# A nanobody against a Thalassobacter STAS/SEC14 domain protein

The starting design is a nanobody that lays its CDR loops and part of its framework against a mostly helical face of a STAS/SEC14 domain-containing protein from Thalassobacter. Every structure and binding outcome here comes from computation, not experiment.

Target sequence: MAIKYHEHATQPVFEIEVAGKITQADMDSVLPRLEAFLQRHGKVRMVEVIPTFEGFELSTIWEGIKFDVAHIRDIDRVAVVTDVGWIGGLTRALCRVSPLEIRVFDMADLEAARAWVEAP

Starting nanobody: EVQLVESGGGQVETGGSLRLSCQASGSISNIIFIAWFRQRPGKEREFVATIIIKDGSTTYGSSVKGRFTISRDNAKSTVYLQMNSLKPEDTAVYYCYALRWGSSSWGQGTQVTVSS

Residues are numbered sequentially along each chain, without an antibody numbering scheme. The binder's framework residues F37 and W106 rest on target L58, E44 on target F56, and F47 on target W86. In CDR1, F33 meets target L90. In CDR2, I52, K54, D55, S57 and T59 line the target helix that includes G89 through V97. In CDR3, L99, W101 and S104 touch target I65, V69 and W62, respectively.

Each candidate carries substitutions made in the template, the best binder so far, which is initially the starting design.

## The CDR loops on the target helices

What happens with S57->A and W101->Y, where S57 hydrogen-bonds to target R96 and W101 rests on target V69?

Predicted binding is essentially unchanged, and the template stays. Y101 still meets V69, while A57 has no stable contact and binder D55 loses its salt bridge to target R96. A smaller ring seems sufficient at 101, and the polar links to R96 may add little.

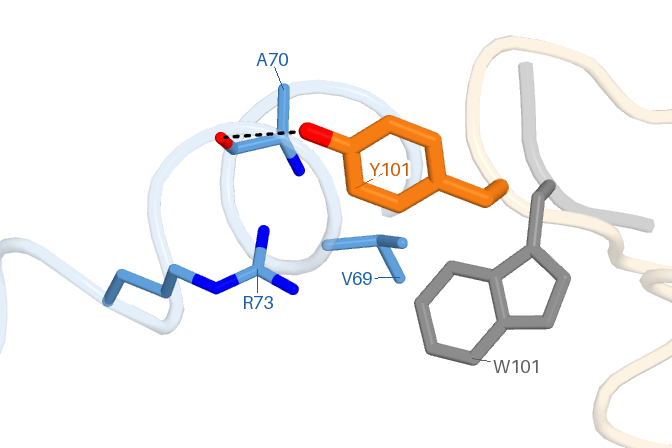
W101->Y near target V69, A70 and R73, with the old side chain gray, the new one orange and target residues blue. Only one of the repeated predictions is pictured each time, with dashes for its possible hydrogen bonds; a bond that most other predictions lack is treated as absent in the text.

What about F33->M with K54->W, replacing residues that touch target L90 and V97, respectively?

The pair is predicted to be severely damaging. The binder cannot be placed reliably, so contacts offer no explanation. Losing the ring at 33 or adding bulk at 54 could be responsible.

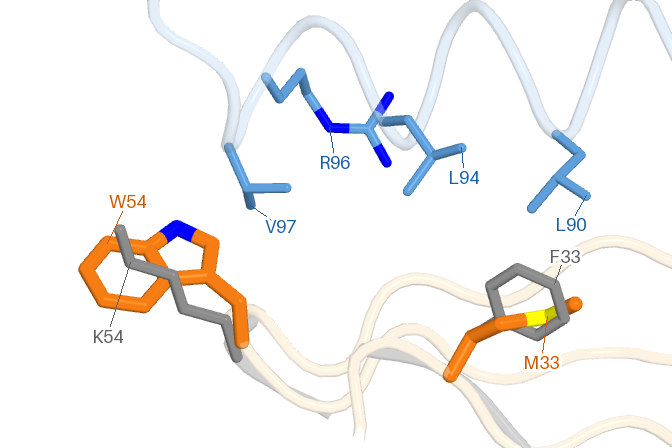
K54->W and F33->M, overlaid on the template's pose, near target L90, L94, R96 and V97.

How do S57->G and W101->F fare, altering the hydrogen bond to target R96 and the ring on target V69?

They are predicted to be tolerated, without displacing the template. G57 only grazes R96, and F101 touches target W62 as well as V69. Again, neither the serine hydroxyl nor tryptophan appears essential.

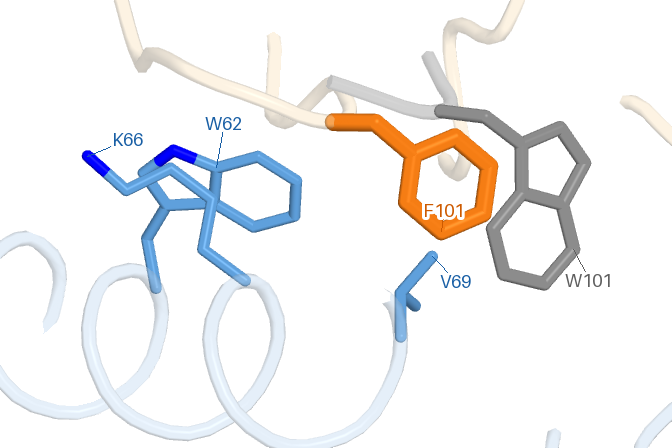
W101->F beside target W62, K66 and V69.

Binder T59 lies against target G89. What does T59->V do?

Predicted binding is improved, and this candidate becomes the template. V59 touches target W86 and G89. Valine has threonine's branched shape with a methyl in place of the hydroxyl, which probably suits this nonpolar patch, where the hydroxyl has no evident target partner.

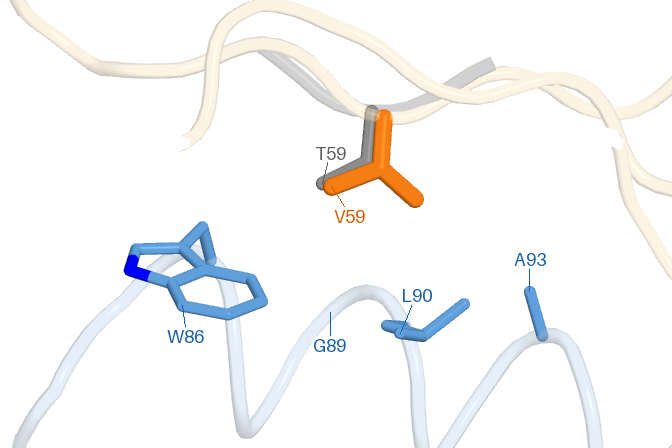
T59->V beside target W86, G89, L90 and A93.

In this template, W101 rests on target I72 and S104 brushes target K66. What follows from W101->P with S104->D?

The candidate is expected to be a stronger binder, and both substitutions are carried forward. P101 sits on target V69 and D104 forms a salt bridge with K66, although binder R45 leaves target L58. The charge pair may help, and proline may stiffen CDR3, but their contributions cannot be separated.

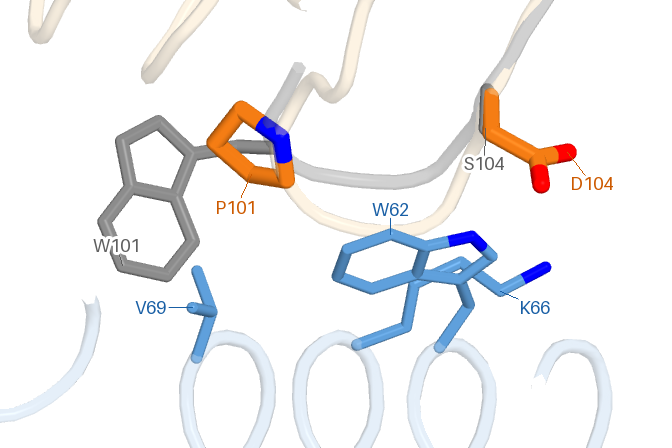
W101->P and S104->D near target W62, K66 and V69, with the previous binder overlaid on the new pose.

What of D55->F and V59->M, when D55 pairs with target R96 and touches V97, and V59 meets target W86 and G89?

Predicted binding is greatly reduced, and no dependable bound arrangement emerges. Phenylalanine cannot keep the salt bridge, and methionine may be too long for the space beside G89. The first candidate lost that bridge without penalty, so added bulk is a plausible factor.

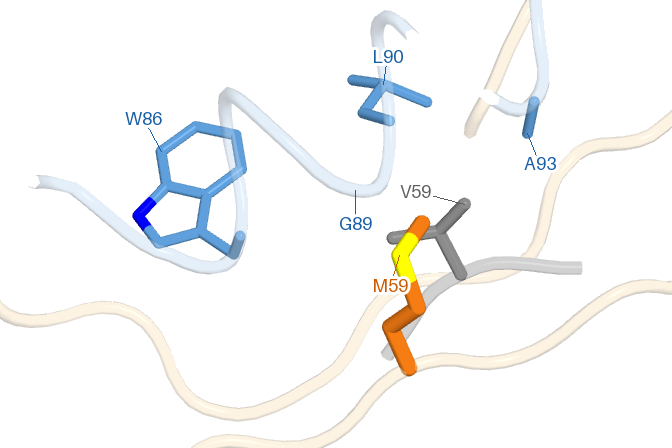
V59->M beside target W86, G89, L90 and A93.

## Around target W62, I65 and R96

Binder S57 now skims target A93 and R96, Y97 lies on target W62, and L99 meets target I65 and K66. How does the combination S57->A, Y97->F and L99->F do?

It is predicted to be advantageous, and all three substitutions enter the template. Each new residue keeps the same partners. Elsewhere, binder F33 gains target L94 and binder F37 gains target W86, while binder I32 loses target V69. Removing two hydroxyls and enlarging residue 99 may seat the hydrophobic surfaces more snugly, though no single substitution can take the credit.

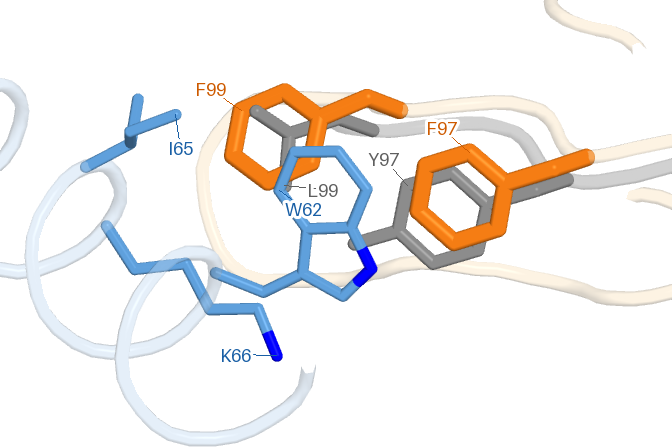
L99->F and Y97->F beside target W62, I65 and K66.

What does A57->T alone do, given that alanine makes only glancing contact with target A93 and R96?

It is predicted to impair binding, so A57 stays. T57 rests on A93 and hydrogen-bonds to R96, gains that do not explain the result. Perhaps a branched side chain fits awkwardly here. An extra hydrogen bond need not be a net benefit, since both partners give up water to form it.

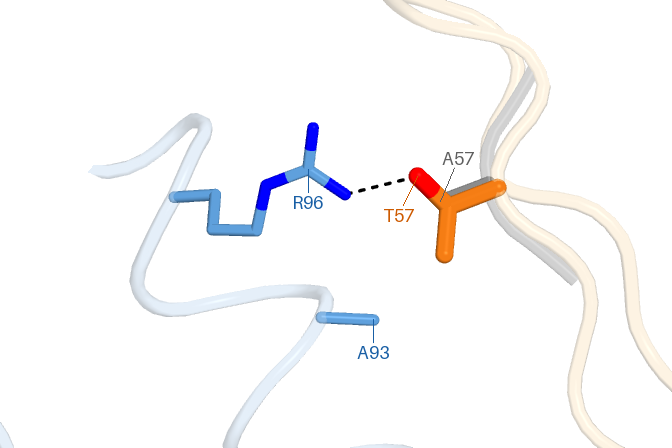
A57->T beside target A93 and R96.

Binder F33 spans target W62, L90 and L94, while F99 covers target I65 and K66. What comes of F33->L with F99->W?

This candidate is expected to be a much weaker binder. L33 retains only W62, and binder F37 loses target W86. W99 adds target V69, binder E44 forms a salt bridge with target K21, and binder R45 reaches target L58. These gains apparently cannot replace a ring bridging two helices, although tryptophan's bulk may also shift the fit.

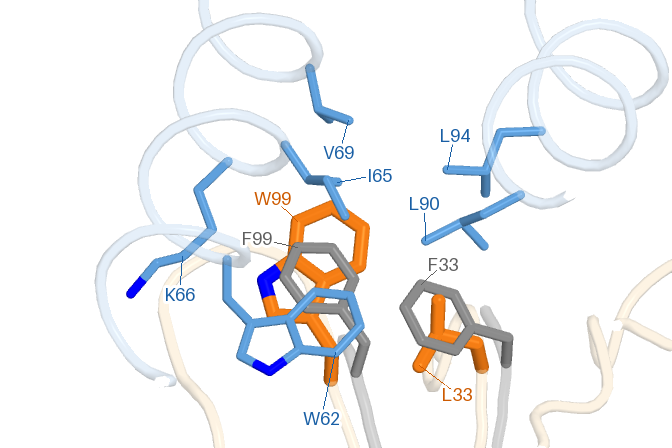
F99->W and F33->L among target W62, I65, K66, V69, L90 and L94.

## Around target K66 and G89

What is the effect of V59->T, R100->D and D104->S? In the template, V59 touches target G89, R100 has no lasting partner, and D104 pairs with target K66 near the like-charged E63.

Predicted binding is sharply reduced. T59 touches target W86 and G89, D100 remains unengaged, and S104 merely brushes target W62. Target K66 loses both the salt bridge and its contact with binder F99. That loss and the restored hydroxyl at 59 are likely costs, and the charge reversal at 100 may add to them.

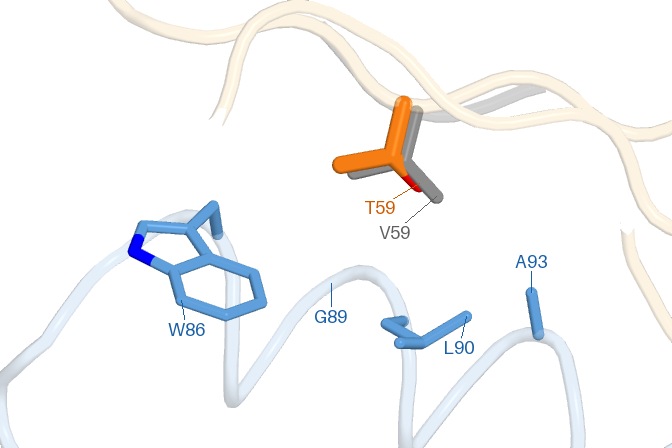
V59->T beside target W86, G89, L90 and A93.

How does the design respond to A57->S and F99->Y, with A57 at the edge of target A93 and R96, and F99 on target I65 and K66?

The pair is predicted to be highly damaging. S57 hydrogen-bonds to R96 and binder V59 gains target W86, but Y99 keeps only I65. Since exchanging serine and alanine at 57 seemed tolerable earlier, the tyrosine hydroxyl is the likelier cause.

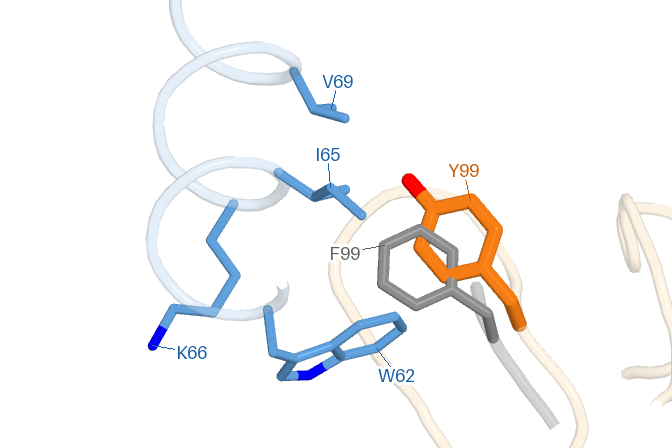
F99->Y beside target W62, I65, K66 and V69.

## The nonpolar patches at target I65 and L94

Binder I52 nestles against target A93, L94 and V97, binder F97 against target W62, and F99 against target I65 and K66. What do I52->E, F97->V and F99->W bring?

They are predicted to impair binding severely, leaving no trustworthy model of the complex. A charge on a nonpolar patch is an obvious suspect, but shrinking residue 97 and enlarging residue 99 could also disturb the fit.

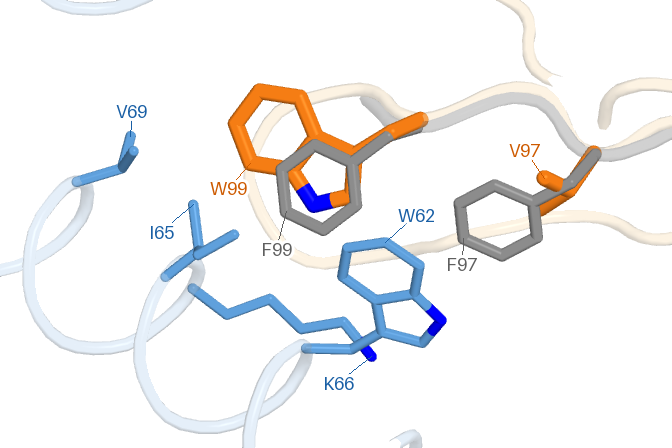
F99->W and F97->V, overlaid on the template's pose, near target W62, I65, K66 and V69.

What if F99->E alone replaces the ring lying on target I65 and K66?

Predicted binding is greatly reduced. E99 touches K66 without forming a salt bridge and loses I65. Binder F33 also loses target L94, and binder I52 loses target V97. Despite the nearby lysine, this site seems to need a hydrophobic side chain, whose packing may steady contacts farther away.

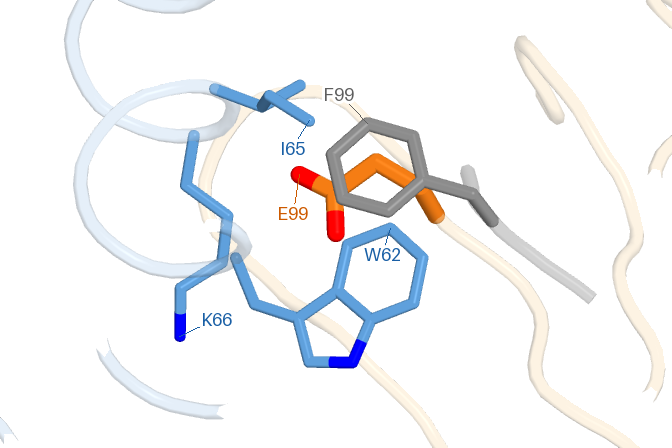
F99->E beside target W62, I65 and K66.

Binder A57 grazes target A93 and R96, F99 covers target I65 and K66, and D104 pairs with that lysine. How do A57->I, F99->N and D104->N fare?

The result is expected to be a far weaker binder. I57 presses against A93 and R96, but both asparagines only skim target W62. Binder D55 loses its salt bridge, while binder K54 and E44 leave target V97 and G55, respectively. CDR3 probably loses its hold, and isoleucine may crowd CDR2.

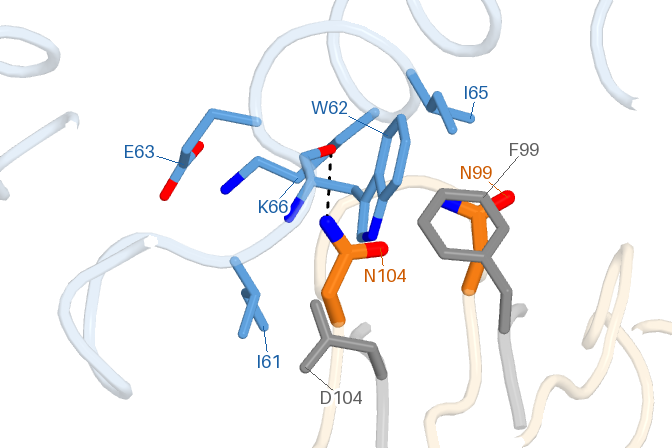
D104->N and F99->N near target W62, E63, I65 and K66.

What does I52->Y do by itself, where isoleucine meets target A93, L94 and V97?

It is predicted to be very damaging, and the binder's placement becomes uncertain. There are no reliable contacts to inspect, but a large ring with a polar tip plausibly overfills a site suited to a compact aliphatic side chain.

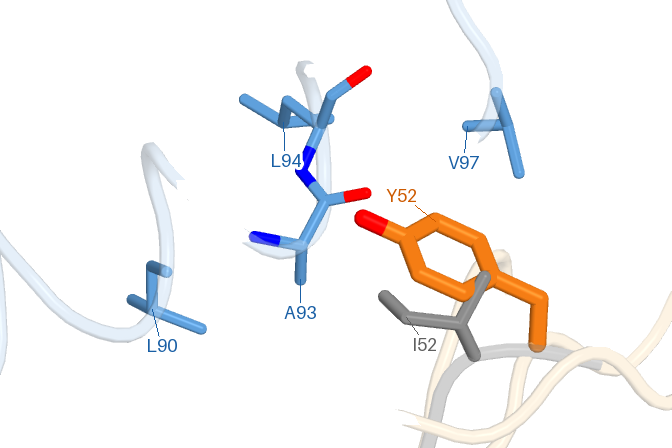
I52->Y beside target L90, A93, L94 and V97.

What happens with I32->R, G102->S and S103->A, when I32 lightly touches target L94 and the other two brush target K66?

Together they are predicted to impair binding strongly. None of the new residues holds a stable contact, binder I52 loses target V97, and binder R45 gains target L58. These modest shifts explain little. The added charge or the loss of a flexible glycine may alter the loops.

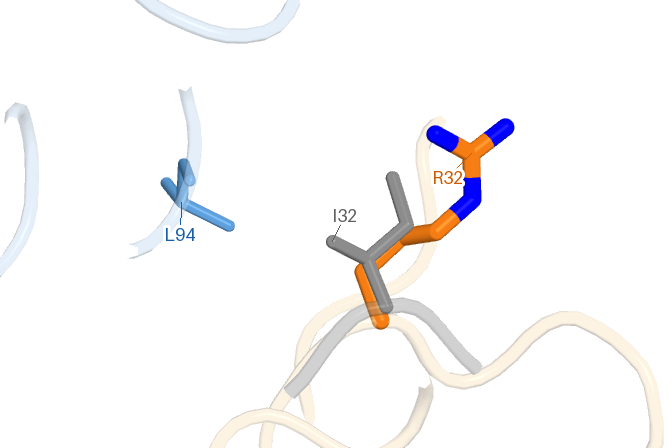
I32->R beside target L94.

## The whole interface

The best design carries S57->A, T59->V, Y97->F, L99->F, W101->P and S104->D. Its predicted binding is greatly improved over the start, and its interface is modelled with confidence.

Final nanobody: EVQLVESGGGQVETGGSLRLSCQASGSISNIIFIAWFRQRPGKEREFVATIIIKDGATVYGSSVKGRFTISRDNAKSTVYLQMNSLKPEDTAVYYCFAFRPGSDSWGQGTQVTVSS

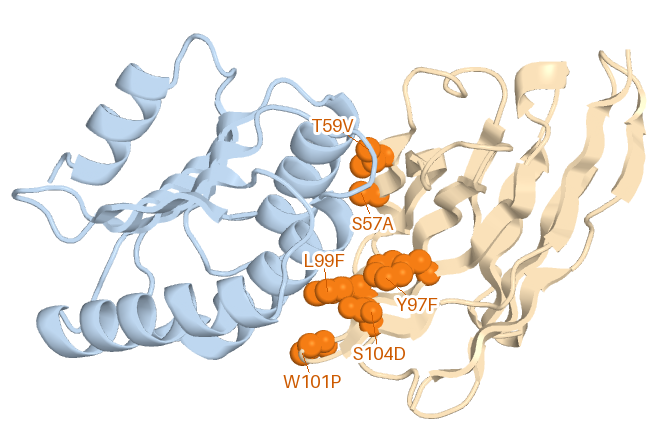
The final complex, with the target pale blue, the binder pale orange and side chains that differ from the start as orange spheres.

The predictions favor a broad hydrophobic surface across the target's helices. They prefer phenylalanine at binder position 99, on target I65 and K66, and isoleucine at 52, on target A93, L94 and V97. Single substitutions support both. Binder F33, bridging target W62, L90 and L94, and F97, on target W62, also appear useful, though they change only in combinations. Framework F37, F47 and W106 cover the target's L58 and W86 region, but alternatives there are untested.

Around this core, the predictions favor valine at binder position 59 and a small residue at 57, while 101 does not need a large ring. The best design also places acidic D104 and D55 opposite target K66 and R96.

The models argue against charge or extra bulk at binder position 52, polar groups or tryptophan at 99, and branching at 57. They also discourage giving up central hydrophobic packing for extra contacts at the rim.